# Minibinder mutations at the interface with an Aliivibrio YhcH/YjgK/YiaL family protein

The target is a YhcH/YjgK/YiaL family protein from Aliivibrio.

Target sequence: MFIGKWSDDIQGADLHPVIIEIIQYVKEQTAQNTAVGNYPLPYDESVYFIVDDKTELQENRRSEIHHKYLDVQLLLEGSETFGYSEYPLISIEDDYLEEKDIAFSNDVKDEQFVTLVKGEFIIFNPKQPHRPLVAVNDRPAAVKKLIIKVNSALL

Starting binder sequence: QSEKEAIEAEKYVEEIFSLVRKIKKDPKNKKLIKKAIKLIEEFLKKWPNGGYGAGEEDFFQVFKFRRKLRKLKKMLQ

Backbone model:
């Protein structure tokens, strides 16, 4: 798991070189265009998209994992709390990994929380449990997010 | 986004998944493959970028259906 500021130079960060390249490419592509949409990446089976979404009370959010894709999640507008765990999920309630590369659980060991604001991003490795879109201060609110799905086969 | 659009899009997604599961069990059934291709193409024409109501899952679903469409078309060749 990695947390950073989108405004920072990440060239020397402790990240895979391909992740650094992709983030730099996306910074260039979004310098003048942050419209909601689905955008190609020149990297095999990888994509980025910009979405409007809404945070919800923690009780209305589930923890999730991905197997194939690493997630980079950037706040363009608003604030979001993420639940996460340093332990793998050992119980899966709904398994859509084959169709959607996602599985859900409410059984999360030692869940911790972090709040991100505009210009901050978080990277979740494959299989890391995370609960996105948790409301800050129990107040559901609109967010605008940039999300990069990186094919882990590139790493 | 409208609730009507979300319901319609979810019906497409459910039917496409059902066809894909049937195709896995019968991978030489060109009738099923052609039907899945048609539904995916209709879905992508209606929602080329997602945004039908499920947040980031919509956008990622569009990406996954584009990949699936290419694979299904190769299976017909």
């Amino acid at each position: 798991m990695f947390i950073g500021k989108w405004s920072d130079d990440i060239q020397g960060a402790d990240l895979h070189p391909v992740i650094i390249e992709i983030i730099q490419y996306v910074k260039e592509q979004t310098a003048q265009n942050t419209a909601v949409g689905n955008y190609p990446l020149p990297y095999d089976e990888s994509v980025y998209f910009i979405v409007d979404d809404k945070t919800e009370l923690q009780e209305n959010r589930r923890s999730e994992i991905h197997h194939k894709y690493l997630d980079v999640q950037l706040l363009l507008e608003g604030s979001e709390t993420f639940g996460y765990s340093e332990y793998p999920l050992i119980s899966i309630e709904d398994d859509y990994l084959e169709e959607k590369d996602i599985a859900f659980s409410n059984d999360v060991k030692d869940e911790q929380f972090v709040t991100l604001v505009k210009g901050e991003f978080i990277i979740f490795n494959p299989k890391q449990p995370h609960r996105p879109l948790v409301a800050v201060n129990d107040r559901p609110a609109a967010v605008k997010k940039l999300i990069i799905k990186v094919n882990s086969a590139l790493l | 986004q409208s609730e009507k659009e979300a319901i319609e899009a979810e019906k497409y997604v459910e039917e496409i998944f059902s066809l894909v599961r049937k195709i896995k069990k019968d991978p030489k059934n060109k009738k099923l493959i052609k039907k899945a291709i048609k539904l995916i193409e209709e879905f992508l024409k209606k929602w080329p970028n997602g945004g039908y109501g499920a947040g980031e899952e919509d956008f990622f679903q569009v990406f996954k259906f584009r990949r699936k469409l290419r694979k299904l078309k190769k299976m017909l060749q």

All structures and effects on binding described here are computed, not measured, and reflect how a predictive model judges each interface.

## Helix 2 and the helix 3 contact face

The first candidate, with glutamate in place of binder Lys31, ranks about level with the starting sequence, which remains the parent. Neither side chain keeps up a contact with the target from this helix 2 position, which probably explains why reversing the charge matters so little.

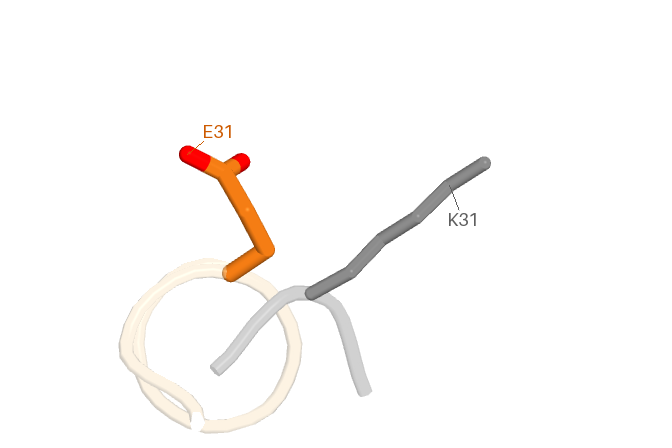
Glutamate (orange) in place of binder Lys31 (gray), with no target residue, blue in other close-ups, near enough to draw. Dashes in these pictures mark polar contacts in a single prediction; the description keeps to bonds found in a majority of the models.

Arginine in place of binder Phe63 is predicted to be severely damaging. The helix 3 phenylalanine lies against target Glu45, Ser46, Val47 and Tyr69, whereas the mutant cannot be placed reliably. Although arginine could in principle pair with target Glu45, the patch appears to prefer a nonpolar ring.

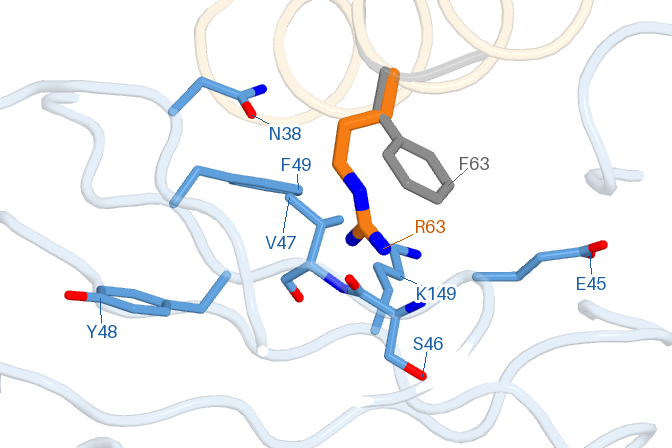
Arginine in place of binder Phe63, overlaid on the parent's pose near target Glu45, Ser46, Val47 and Phe49.

With asparagine in place of binder Phe59, the candidate ranks lower. The original residue, also on helix 3, covers target Val36, Gly37, Asn38, Phe49 and Val51, and its backbone hydrogen-bonds to Asn38. The mutant's pose is uncertain, but a short polar amide plausibly leaves much of this surface uncovered.

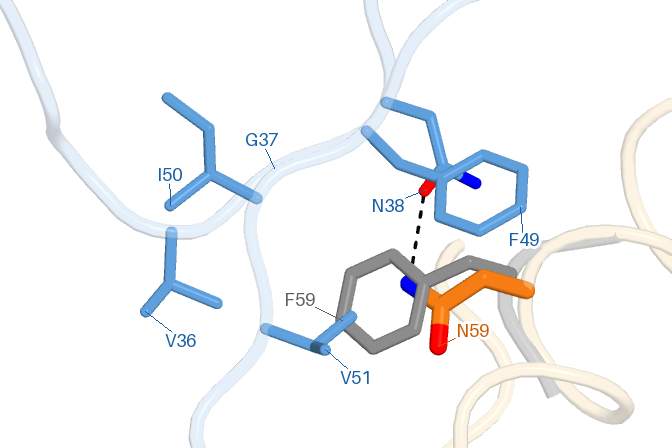
Asparagine in place of binder Phe59, with target Val36, Gly37, Asn38, Phe49 and Val51.

Aspartate in place of binder Glu57 also ranks lower. The mutation keeps the charge and shortens a helix 3 side chain that only grazes target Ile102. No dependable pose emerges for the mutant, and that marginal contact does not explain the loss.

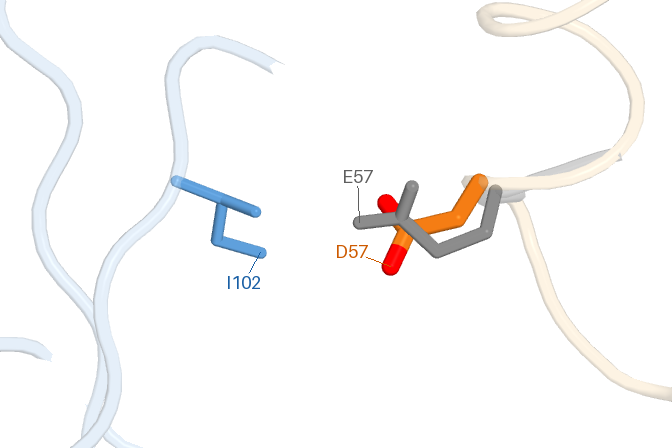
Aspartate in place of binder Glu57, beside target Ile102.

A candidate carrying tryptophan in place of binder Phe60 ranks far lower. In the parent sequence, this helix 3 ring nestles against target Phe49, Tyr69 and Lys149. The mutant complex is too uncertain to interpret, though the larger indole may simply not fit the space.

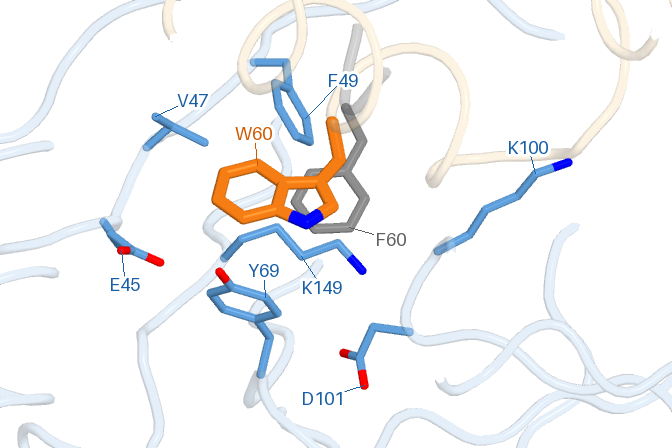
Tryptophan in place of binder Phe60, among target Val47, Phe49, Tyr69, Asp101 and Lys149.

Tryptophan in place of binder Glu56 is predicted to be strongly damaging. From helix 3, the glutamate touches target Phe49 and Ile147 and forms a salt bridge with Lys149, despite the like charge of target Asp71 nearby. The mutant has no well-defined placement. Added bulk and the missing ion pair probably outweigh any relief from repulsion.

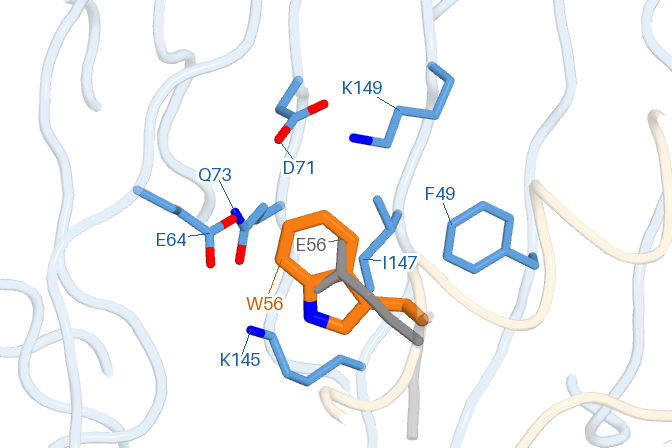
Tryptophan in place of binder Glu56, with target Phe49, Asp71, Lys145, Ile147 and Lys149.

## Helix 1 and the contacts with target Glu98 to Lys100

Tyrosine in place of binder Lys24 ranks lower than the parent sequence. The helix 1 lysine forms a salt bridge with target Glu98, which a neutral phenol cannot reproduce. Losing that attraction is a likely cause, although the mutant's own contacts are unresolved.

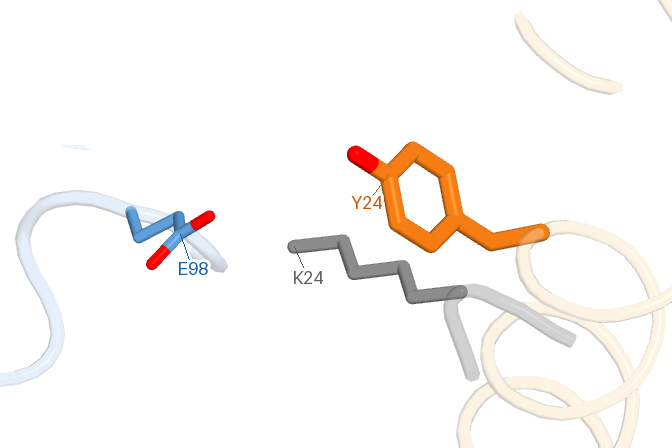
Tyrosine in place of binder Lys24, beside target Glu98.

With leucine in place of binder Lys64, the candidate ranks higher and becomes the parent sequence. The helix 3 lysine rests against target Lys100 and hydrogen-bonds to its backbone. Leucine gives up the hydrogen bond but keeps the packing. It may suit the hydrocarbon portion of target Lys100 while removing a positive charge from that residue's surroundings.

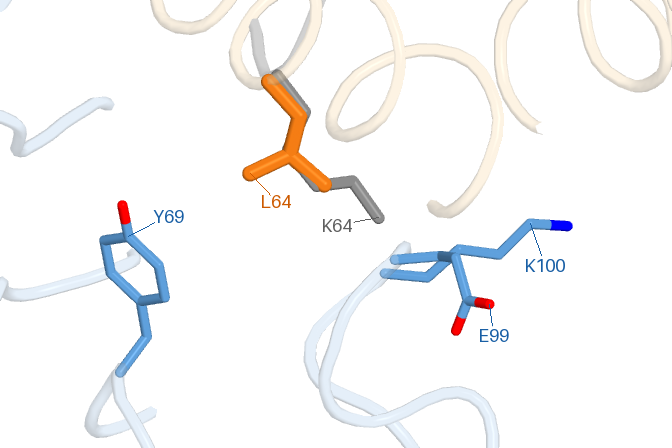
Leucine in place of binder Lys64, with target Tyr69, Glu99 and Lys100.

Phenylalanine in place of binder Tyr12 is predicted to be tolerated, without a gain, and is not carried forward. Neither ring engages the target consistently from this helix 1 site, so the hydroxyl appears unimportant to the interface.

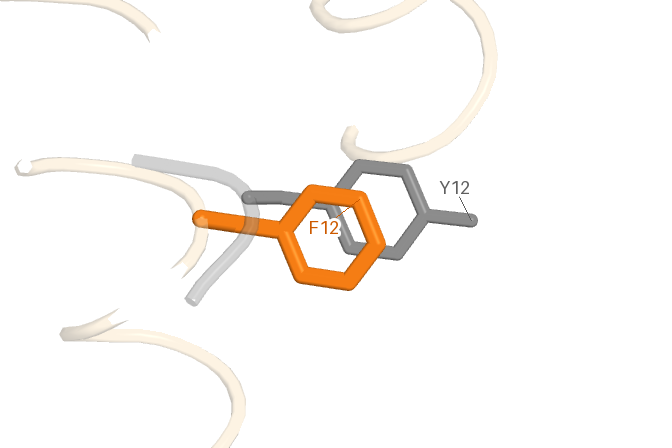
Phenylalanine in place of binder Tyr12, with no target residue close enough to show.

## Helix 3 along the target strands

Glycine in place of binder Phe60 ranks far below the parent sequence. It removes the ring that meets target Phe49, Tyr69 and Lys149, and the binder's position becomes uncertain. Glycine also tends to destabilize helices. Together with the tryptophan result, this suggests a site closely matched to the size of phenylalanine.

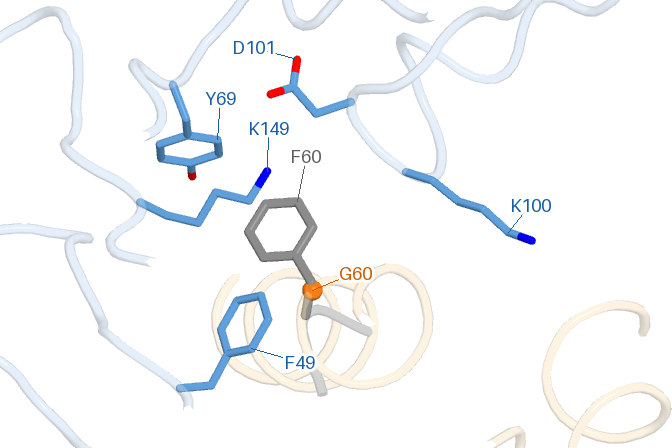
Glycine in place of binder Phe60, with target Phe49, Tyr69, Lys100, Asp101 and Lys149.

Glutamine in place of binder Phe59 leaves the ranking essentially unchanged, and the parent sequence is retained. Glutamine loses the ring's contacts with target Val36 and Gly37 but still reaches Phe49 and Val51. It keeps the backbone hydrogen bond to target Asn38 and bonds to that residue through its side chain as well, while binder Phe60 gains contact with target Asp101. Greater reach may explain why glutamine fares better than asparagine, although their parent sequences differ.

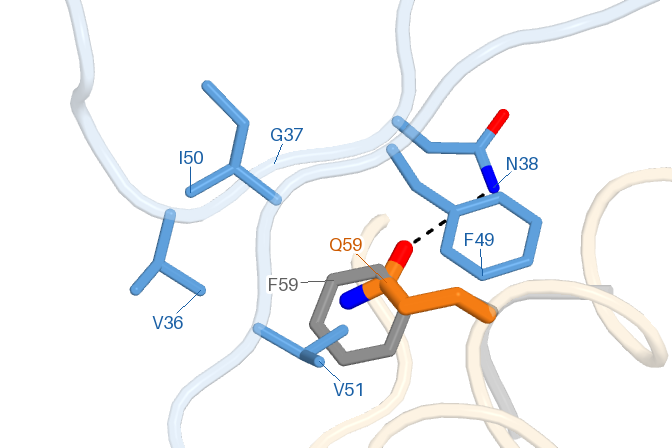
Glutamine in place of binder Phe59, with target Val36, Gly37, Asn38, Phe49 and Val51.

Valine in place of binder Arg67 is predicted to be highly advantageous, and it joins Leu64 in the parent sequence. The helix 3 arginine lies against target Glu45, forms a salt bridge with it and hydrogen-bonds to target Tyr69, but it also sits near the positive charge of target Lys68. Valine retains only the packing against Glu45.

Elsewhere, binder loop residue Asn49 gains contact with target Gly37 and backbone-mediated hydrogen bonds with target Asn38. Removing a long side chain and its charge repulsion may let the binder settle differently along the target strands, more than repaying the lost polar contacts.

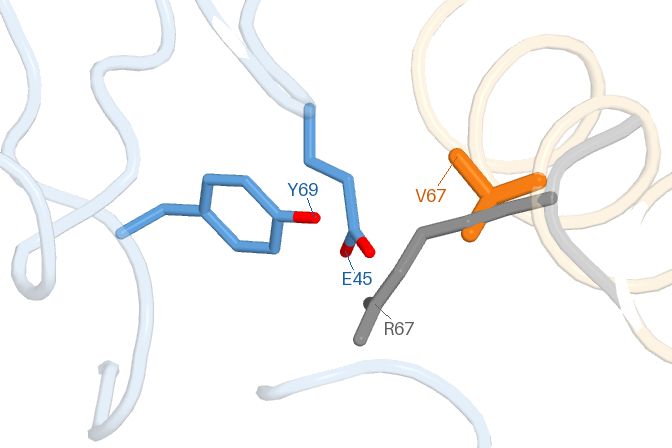
Valine in place of binder Arg67, with target Glu45 and Tyr69.

## Helix 1 and the patch around target Val51

The candidate with histidine in place of binder Phe17 ranks on a par with the parent sequence and is not adopted. Both rings lean from helix 1 against target Glu99 and Lys100, suggesting that this charged surface accepts a more polar ring as readily as a hydrophobic one.

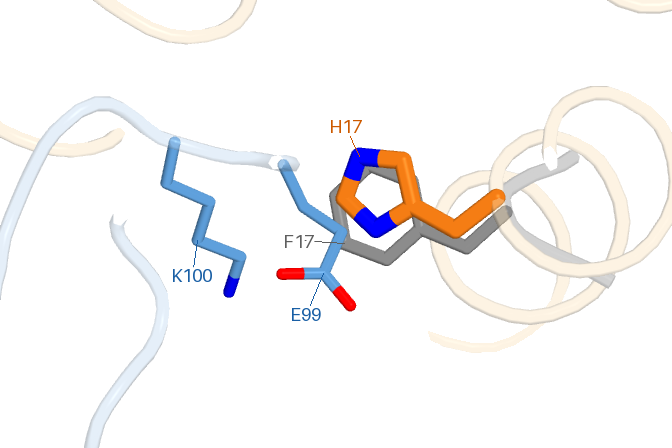
Histidine in place of binder Phe17, beside target Glu99 and Lys100.

Tryptophan in place of binder Phe59 is predicted to be damaging. The indole preserves the contacts with target Val36, Gly37, Phe49 and Val51 and adds packing against Asn38, and the backbone hydrogen bond to that residue persists. However, binder Asn49 loses its contact with target Gly37. The larger ring may disturb the seating of the binder loop.

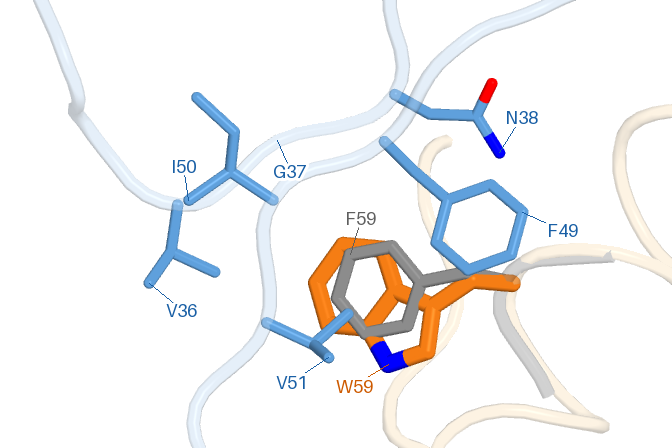
Tryptophan in place of binder Phe59, with target Val36, Gly37, Asn38, Phe49 and Val51.

Arginine in place of binder Glu10 is predicted to be neutral, so the parent sequence stands. Neither residue makes a lasting target contact from this helix 1 position, consistent with the indifference to charge.

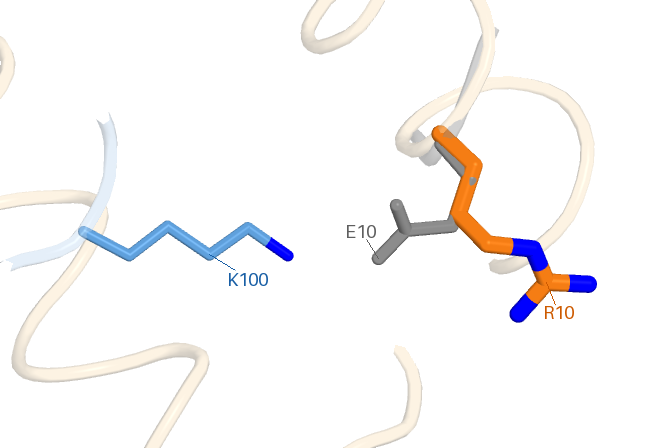
Arginine in place of binder Glu10, with target Lys100.

With leucine in place of binder Phe59, the candidate ranks lower. Leucine still touches target Gly37, Phe49 and Val51 and keeps the backbone hydrogen bond to Asn38, but it exchanges packing against Val36 for packing against Asn38. Binder Asn49 loses both its contact with target Gly37 and its hydrogen bonds with target Asn38. Binder Glu56 gains a salt bridge with target Lys149 while approaching the like-charged target Asp71. These shifts suggest an altered seating of the binder, and hydrophobicity alone seems insufficient at position 59.

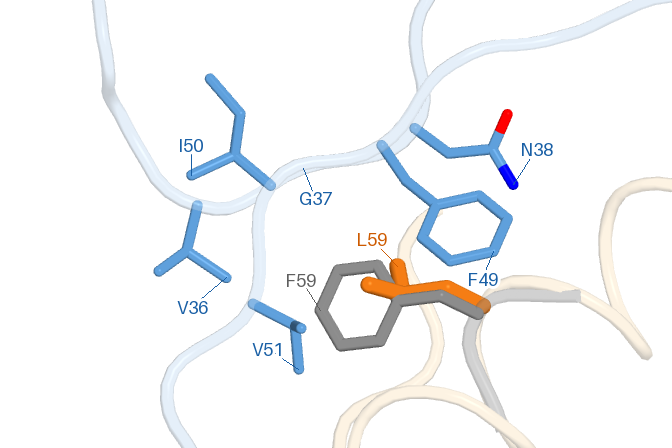
Leucine in place of binder Phe59, with target Val36, Gly37, Asn38, Phe49 and Val51.

## The interface as a whole

The best candidate combines leucine in place of Lys64 with valine in place of Arg67. It ranks far higher than the starting binder, and its interface is predicted with confidence.

Final binder sequence: QSEKEAIEAEKYVEEIFSLVRKIKKDPKNKKLIKKAIKLIEEFLKKWPNGGYGAGEEDFFQVFLFRVKLRKLKKMLQ

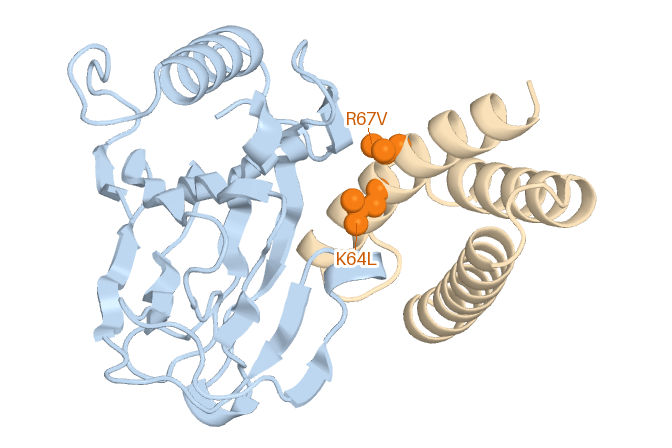
The final complex, with the target in pale blue, the binder in pale orange and the side chains of binder Leu64 and Val67 as orange spheres.

The predictions favor a binder whose helix 3 lays Phe59, Phe60 and Phe63 across the target surface formed by Val47, Phe49, Val51 and Tyr69. Phenylalanine is strongly preferred over tryptophan or glycine at binder position 60, and over arginine at 63. Position 59 appears to depend on reach and shape, since glutamine is tolerated while asparagine, leucine and tryptophan rank lower.

Farther along the helix, the predictions favor the nonpolar Leu64 and Val67 over long, positively charged side chains near target Lys100 and Lys68, even at the cost of hydrogen bonds and a salt bridge. They also appear to favor keeping binder Asn49 against target Gly37 and Asn38.

Around this core, the modelled interface retains complementary charges. Binder Lys24 pairs with target Glu98, and binder Glu56 pairs with target Lys145 in the final pose. Binder Arg21 and Lys71 pair with target Glu99 and Glu45, respectively, although neither is tested by mutation. The predictions argue against tyrosine at binder position 24, tryptophan at 56 and aspartate at 57. They leave latitude for either phenylalanine or histidine at 17, and for the substitutions tried at the noncontacting positions 10, 12 and 31.